Designing a nanobody against a PIN domain-containing protein

The nanobody covered a surface of its target, a PIN domain-containing protein, made mostly of two loops. One was rich in hydrophobic side chains and flanked by helices, while the other was more polar and ran between strands. All structures and binding changes described here came from computer predictions, not from measurements.

Target sequence: MKLTLKVETADTAYEVVTNLYVIILWERKYKRKASDMAAGIGVEDLAFMAYEASKLNKIVVPADFDSFVKGLTNIEVVDTEAVNPT

Starting nanobody: DVQLVESGGGLVQPGGSLRLSCAASGRTFSIKSMGWFRQAPGKEREFVVAISWDGVIYDAVSLEGRFTISRDNAKNTVYLQINSLRPEDTAVYYCASSSRRGFGGANIFDAVDYWGQGTLVTVSS

Backbone model:
């Protein structure tokens, strides 16, 4: 599963793509299953996945998650990639 | 204009520590964040750490917390403490300043308004 997330702050905007590792980190943190995302996903869920994905992609972010969240002006899903296209 | 002057570079042994300083002068009221980059021989310049004037710290995850930034707002000075030095830390270390509140983003170099001249750190066996 891949989510493309658009991250906006006061000074910059960028896109970051999640991978399996980021999704696993999210499942561990929030005690949710990736299969349950269709039931709803909150703004904190998107922020956490964007934060971890940013770090994996060497995008500079604040050293702690709360500081990252405080700096967000917007976050949204802009693309979802199917796992098994046929 | 802003001028940035680094100091504190030199030759150190592996496992040692070094403290770099960067003093800002000129139109320092425009500075909202300061940080450190480095460039090893034959490599591209890379981000190390930064701090905003409101205290938010940005660091490169791959550096394992060995690099600590602090500031003295009264002197418009930031410091870089480098611990547990390794030969791969050999580089020219550059101070950078920005009028942006944060150093975050995909194109970190676009955030930099002024660069220092650099100070050489050599870690030799």
């Amino acid at each position: 599963m891949k989510l493309t997330l658009k991250v906006e702050t006061a000074d910059t905007a960028y896109e970051v793509v999640t991978n399996l590792y980021v999704i696993i980190l999210w499942e561990r943190k929030y005690k949710r299953k990736a299969s349950d995302m269709a039931a709803g996903i909150g703004v904190e869920d998107l922020a956490f996945m964007a934060y971890e994905a940013s770090k994996l992609n060497k995008i500079v972010v604040p050293a702690d998650f709360d500081s990252f969240v405080k700096g967000l002006t917007n976050i949204e899903v802009v693309d979802t990639e199917a796992v098994n296209p046929t | 204009d802003v001028q940035l002057v680094e100091s504190g570079g030199g030759l150190v042994q592996p496992g040692g520590s070094l403290r770099l300083s960067c003093a800002a002068s000129g139109r320092t009221f425009s500075i909202k964040s300061m940080g450190w980059f480095r460039q090893a021989p034959g490599k591209e310049r890379e981000f190390v750490v930064a701090i905003s004037w409101d205290g938010v710290i940005y660091d490169a995850v791959s550096l394992e917390g060995r690099f600590t930034i602090s500031r003295d707002n009264a002197k418009n000075t930031v410091y870089l403490q480098i611990n547990s030095l390794r030969p791969e830390d050999t580089a020219v270390y550059y101070c950078a300043s920005s009028s942006r509140r944060g150093f975050g983003g995909a194109n970190i170099f676009d955030a930099v308004d002024y660069w220092g001249q650099g100070t050489l750190v050599t870690v030799s066996s």

Numbering is sequential along each chain, and residues belong to the nanobody unless marked as the target's. In the starting model, framework F47, Y58 in CDR2 and I108 in CDR3 gathered around target V60. Y58 also lay against target V61 and P62, and V56 against target P62 and S67. Backbone hydrogen bonds joined I57 to target A63 and G105 to target V60. Elsewhere, R100 met target D11, and the nanobody's own V61 met target K55.

Step 1 combined R100I, F103V and G105N in CDR3, and predicted affinity decreased sharply. The variant could not be placed reliably on the target. It had replaced both the arginine beside the acidic target D11 and the glycine bonded to target V60, so either loss may have mattered.

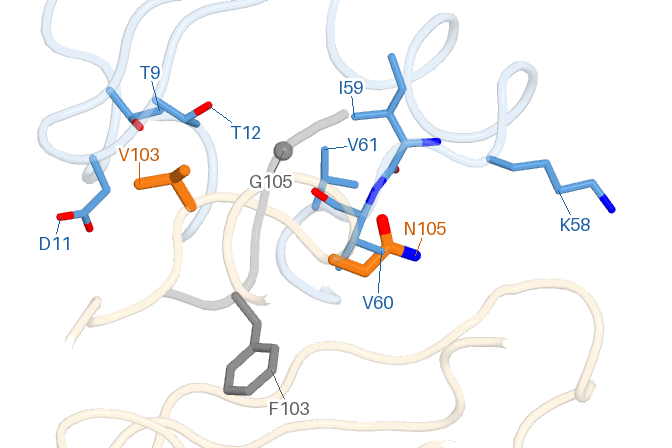
G105N and F103V are laid onto the earlier pose near target D11 and V60, with old side chains gray, new ones orange and target residues blue. The close-ups each come from a single predicted structure, whose polar contacts are dashed; the discussion ignores those that don't recur across predictions.

Step 2 tried V56L in CDR2 with G104R and G105E in CDR3, and ranked far worse. No dependable binding position emerged. Long, charged side chains may have crowded the place where the glycines approached target T12 and V60, although V56L could also have contributed.

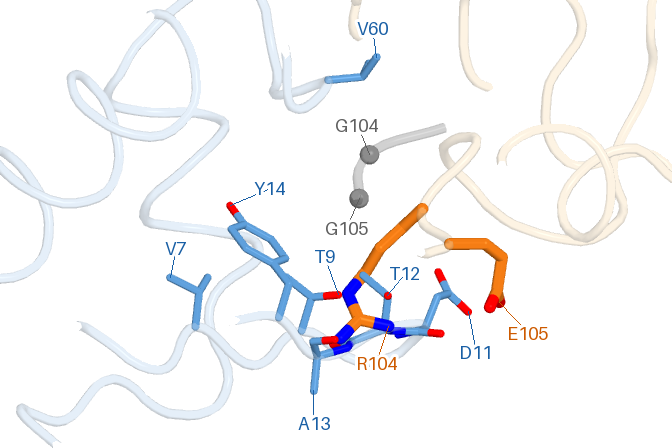
G104R and G105E are laid onto the earlier pose near target T12, Y14 and V60.

Step 3 made G104Q alone, and the modelled interaction got stronger. The glycine had only grazed target T12 and V60, whereas glutamine rested against target V61, P62 and F68. Its long, uncharged side chain probably covered hydrophobic surface that glycine could not reach. This became the best design so far.

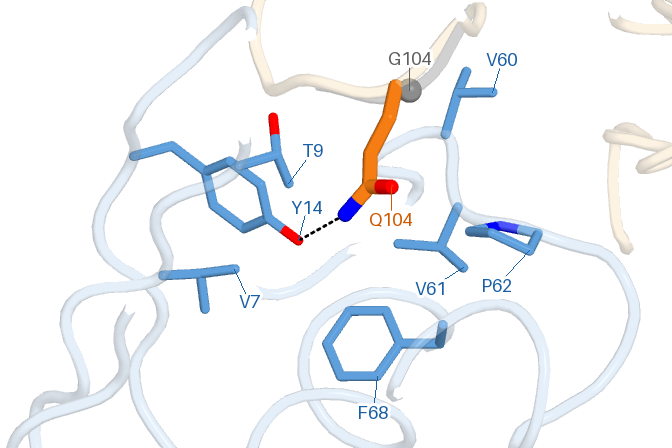
G104Q is shown with target V61, P62 and F68.

Step 4 added V56L, G102A and I108V, which together were expected to reduce affinity. L56 kept target S67 but lost target P62, and Q104 came away from target F68. Positions 102 and 108 kept their partners, which casts some suspicion on the leucine.

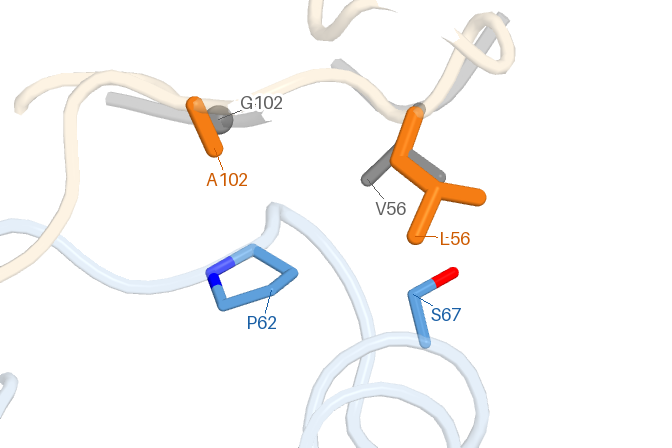
V56L and G102A are shown with target P62 and S67.

Step 5 paired F103W with I108M in CDR3 and ranked worse. Position 103 still skimmed target V60, and position 108 still pressed against it. A backbone hydrogen bond to target D11 shifted from R101 to G102, and Q104 gained contact with target Y14. These exchanges did not clearly explain the decline.

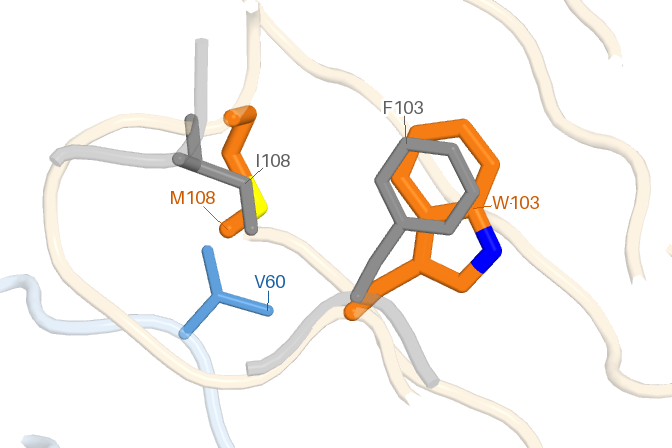
F103W and I108M are shown with target V60.

Step 6, D59N in CDR2, left predicted affinity about the same. Aspartate and asparagine both sat at the fringe of target V61 and A63, so the negative charge apparently mattered little. The mutation was not kept.

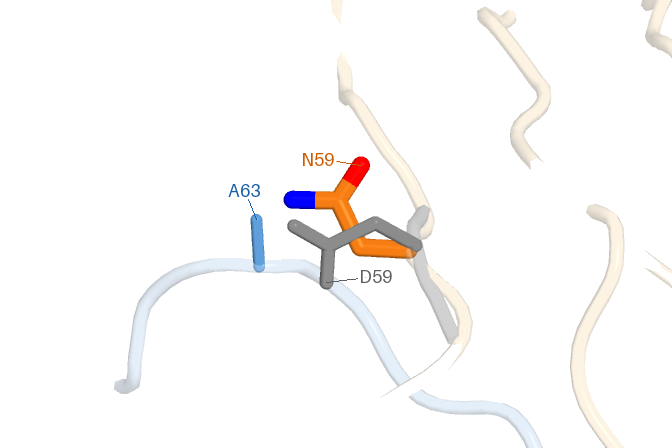
D59N is shown with target A63.

Step 7 introduced G105P, which was predicted to be very harmful. The complex no longer had a trustworthy arrangement. Proline lacks a backbone amide hydrogen and cannot adopt many of glycine's conformations, so it probably disrupted the backbone pairing with target V60.

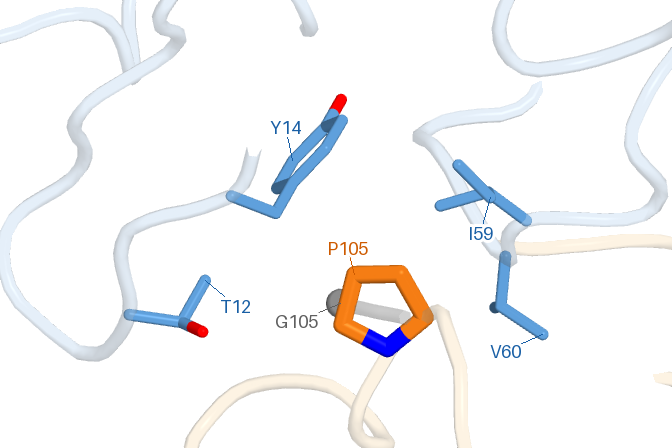
G105P is shown with target I59 and V60.

Step 8 tested V56L by itself, and the modelled interaction got much weaker. Leucine again touched target S67 but not target P62. Valine branches close to the backbone and may have fitted better against that proline ring. Even an exchange between similar hydrophobic residues can be costly.

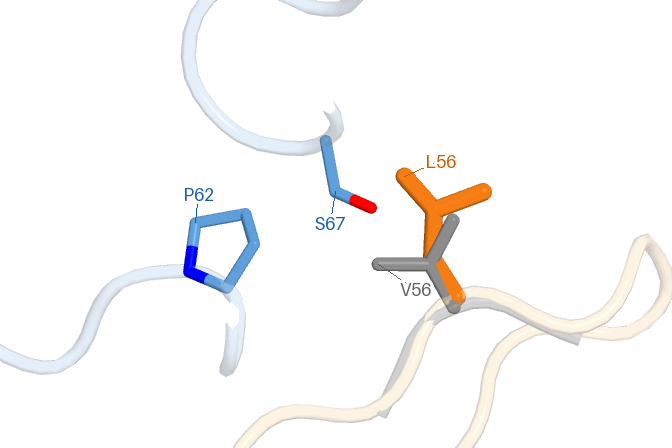
V56L is shown with target P62 and S67.

With Y58Q and G102H in step 9, predicted affinity decreased. Tyrosine had spanned target V60, V61 and P62, but glutamine retained only target V61. H102 merely brushed target D11 and P62, and Q104 lost target F68. The broad aromatic ring probably suited this hydrophobic stretch better than a narrow, polar chain.

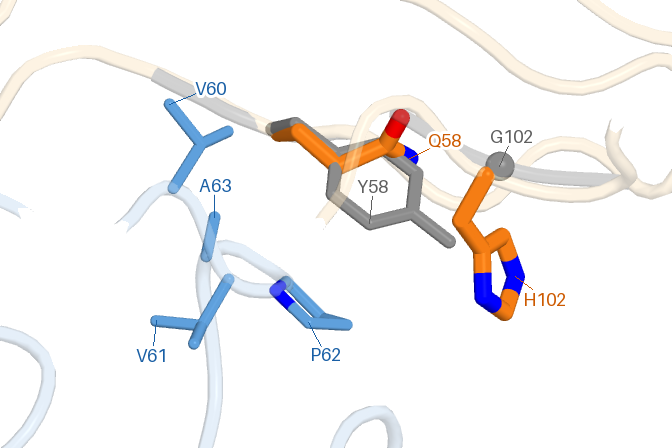
Y58Q and G102H are shown with target V60, V61 and P62.

Step 10 combined Y58I and F103Y and ranked far worse. The variant's placement was too uncertain to read contacts from. Isoleucine is hydrophobic but lacks tyrosine's flat face, a possible cause that could not be separated from the hydroxyl added at position 103.

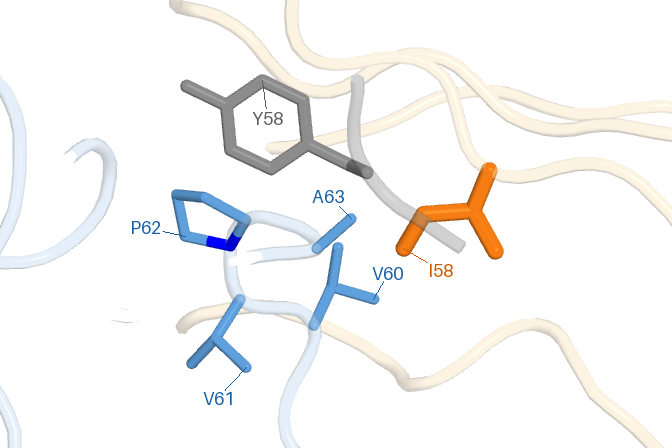
Y58I is shown with target V60, V61 and P62.

Step 11 put A106P and I108P into CDR3, a pair expected to enhance affinity. P106 kept alanine's contact with target I59 and added target Y14, while P108 stayed against target V60. Proline rings often sit well on aromatic side chains, and they may also have steadied the loop. Both mutations joined G104Q in the best design so far, their separate contributions unknown.

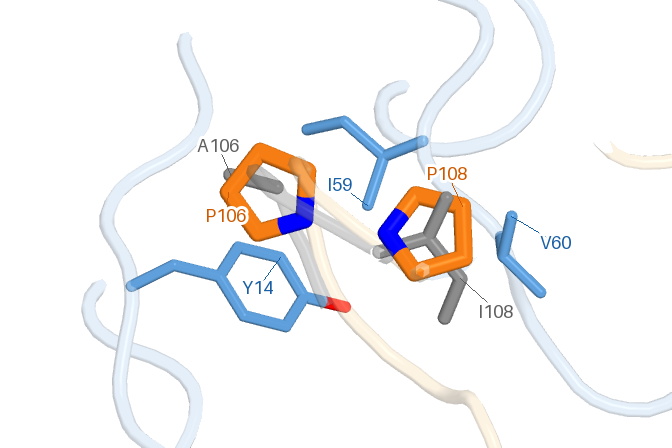
A106P and I108P are shown with target Y14, I59 and V60.

Step 12 made V56Y, Y58L and the reversal P108I, and the modelled interaction weakened greatly. L58 and I108 kept their predecessors' partners, while Y56 held target P62 and hydrogen-bonded to the backbone of target S67. However, Q104 lost both its contact with target F68 and a hydrogen bond it had by then formed to target Y14. The damage may therefore have been indirect.

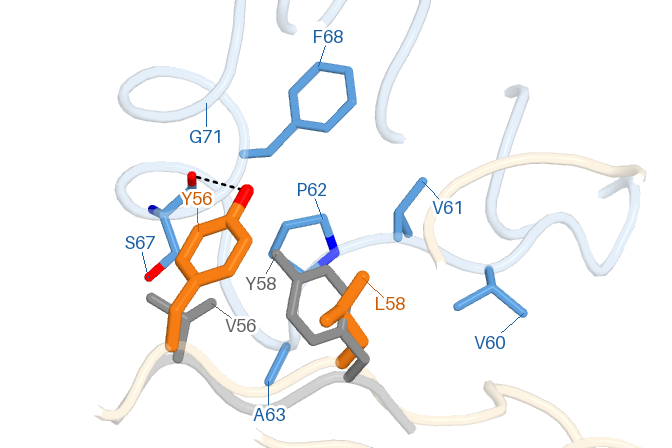
V56Y and Y58L are shown with target V60, P62 and S67.

In step 13, V56L, R101K and Q104V lowered predicted affinity steeply. K101 preserved the backbone hydrogen bond to target D11. V104 touched target T12 but gave up glutamine's hydrogen bond to target Y14 and its reach to target V61, P62 and F68, as might be expected of a short, nonpolar chain. L56 also nearly left the surface, so the blame may have been shared.

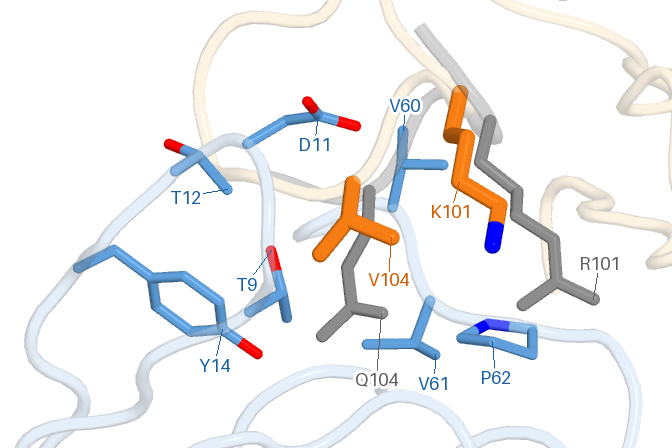
Q104V and R101K are shown with target D11, T12 and Y14.

Step 14, F103Y with P106I, was predicted to be strongly harmful. Y103 remained peripheral, but I106 lay on target T12 instead of target Y14 and I59. R100 and R101 lost their hold on target D11, and Q104 its hydrogen bond to target Y14, suggesting that much of CDR3 had shifted.

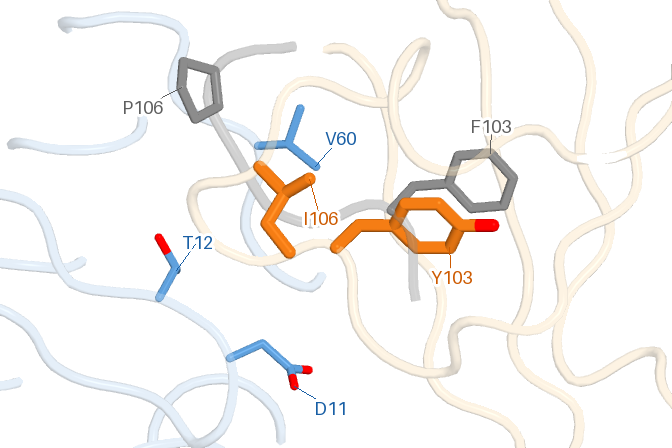
P106I and F103Y are shown near target D11, T12 and V60, with the old binder laid onto the new pose.

Step 15 brought together Y58T, G105K and P106F and ranked much worse. No reliable complex was obtained. The replaced residues had all engaged the target's hydrophobic loop, so several supports probably went at once.

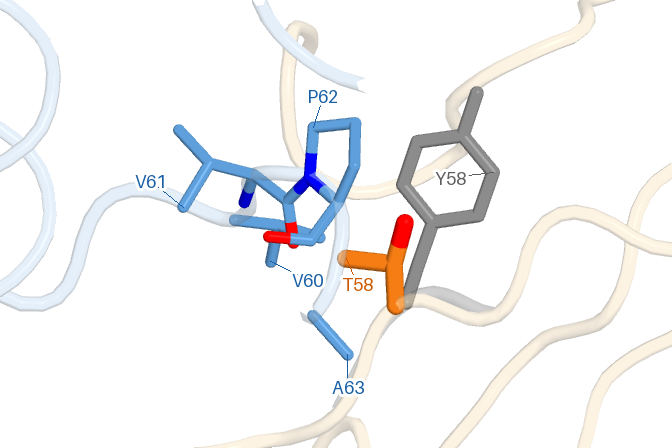
Y58T is laid onto the earlier pose near target V60, V61 and P62.

Step 16 combined K32R in CDR1, D59W in CDR2 and N107K in CDR3, and predicted affinity increased. Where aspartate had hardly reached the surface, W59 lay against target A63 and paired its backbone with that of target V61. Neighboring A60 settled onto target K58 and V60, and R100 reached target T12. In exchange, V56 loosened from target P62 and S67, and the nanobody's V61 left target K55. Positions 32 and 107 made no stable target contact before or after, making tryptophan the likeliest contributor, though it was not tested alone. All three mutations were carried forward.

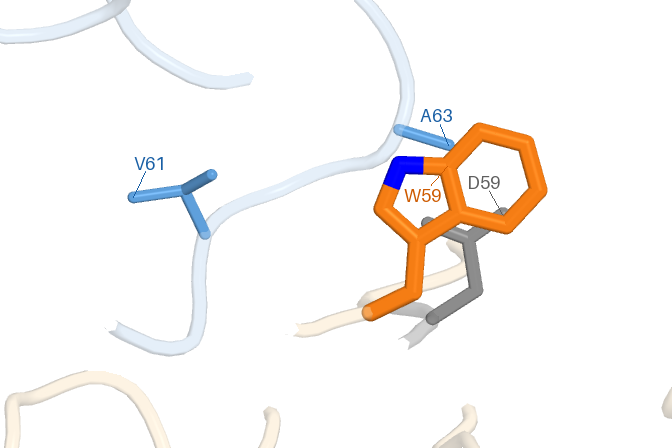
D59W is shown with target V61 and A63.

Step 17 tried S99I, R101L and G102I in CDR3, and the modelled interaction got far weaker. I99 made no lasting contact, while the backbones of L101 and I102 both hydrogen-bonded to target D11. Some older contacts returned, but W59 lost its backbone bond to target V61, and A60 left target K58 and V60. Hydrophobic bulk beside the polar loop may have altered how CDR2 was seated.

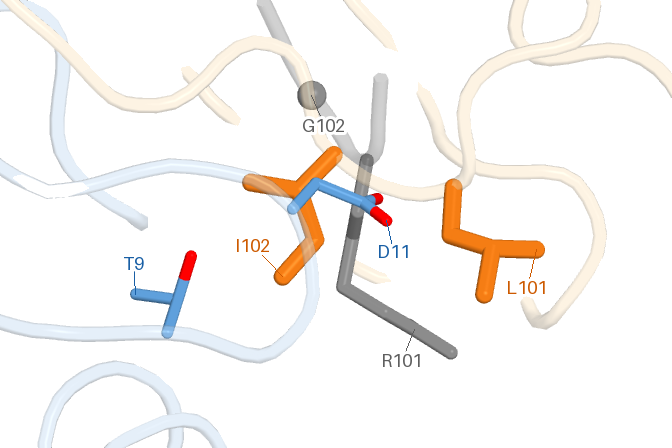
R101L and G102I are shown with target T9 and D11.

Step 18, R101P with F103Y, was expected to reduce affinity greatly. P101 touched target D11 but lost the hydrogen bond, consistent with proline's missing amide hydrogen. Y103 still only skimmed target V60. The W59 backbone bond and the A60 contacts disappeared again, and the return of older contacts apparently did not compensate.

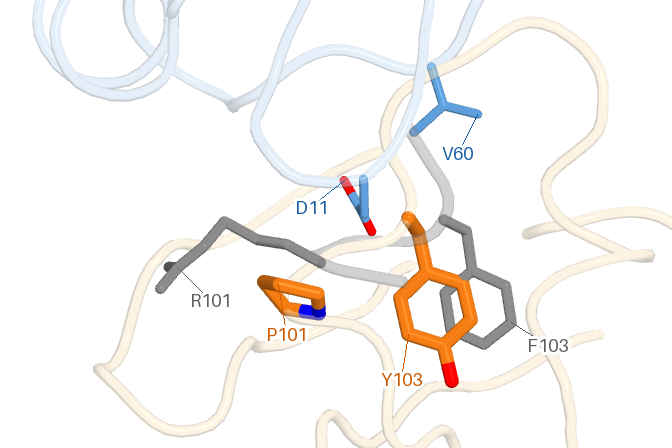
R101P and F103Y are shown with target D11 and V60.

Step 19 paired V56T with the reversal W59D and ranked worse. T56 reached target P62, but D59 fell back from target V61 and A63, A60 lost its contacts, and R100 left target T12. Because R32 and K107 were still present, this supported a role for tryptophan, although V56T clouded the comparison.

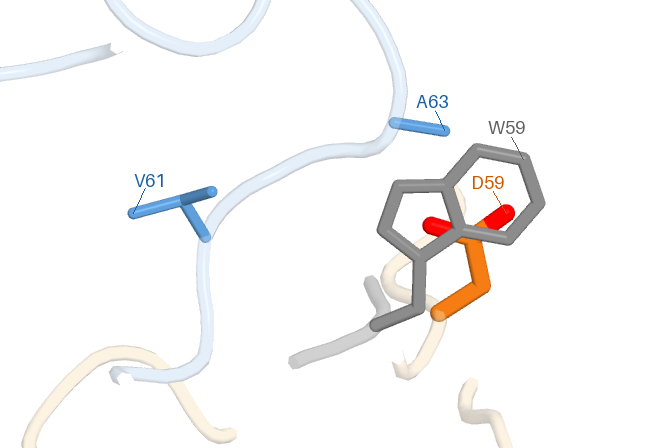
W59D is shown with target V61 and A63.

The best design overall came from step 16 and carried K32R, D59W, G104Q, A106P, N107K and I108P. It ranked far better than the start, and its interface was predicted with confidence.

Final nanobody: DVQLVESGGGLVQPGGSLRLSCAASGRTFSIRSMGWFRQAPGKEREFVVAISWDGVIYWAVSLEGRFTISRDNAKNTVYLQINSLRPEDTAVYYCASSSRRGFQGPKPFDAVDYWGQGTLVTVSS

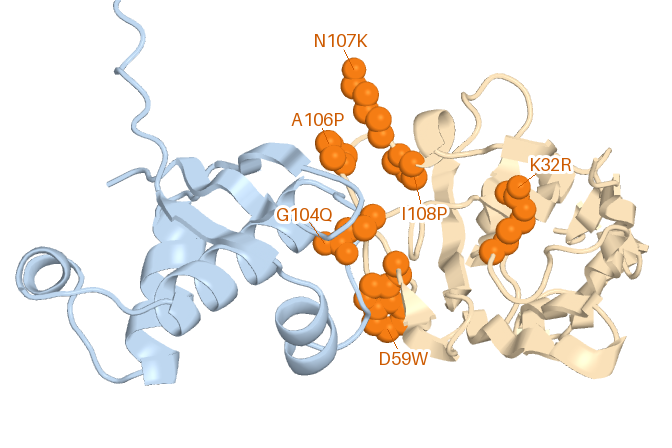
The final complex is shown with the target pale blue, the nanobody pale orange and side chains that differ from the start as orange spheres.

Taken together, the predictions favored a binder that paired its backbone with the target's hydrophobic loop, through G105 to target V60, W59 to target V61 and I57 to target A63. Around those bonds they favored aromatic rings at positions 58 and 59, with F47, A60 and P108 giving target V60 a nonpolar cover. Toward the polar loop, they favored a long, neutral hydrogen-bonding side chain at 104 and proline at 106, both meeting target Y14, with R100 and the backbone of R101 at target D11.

The predictions argued most directly against proline at 105 and leucine at 56, and every variant that replaced G105 ranked far worse. With less certainty, because the mutations came in groups, they also disfavored removing the ring at 58, enlarging F103, and placing hydrophobic residues along positions 99 to 102.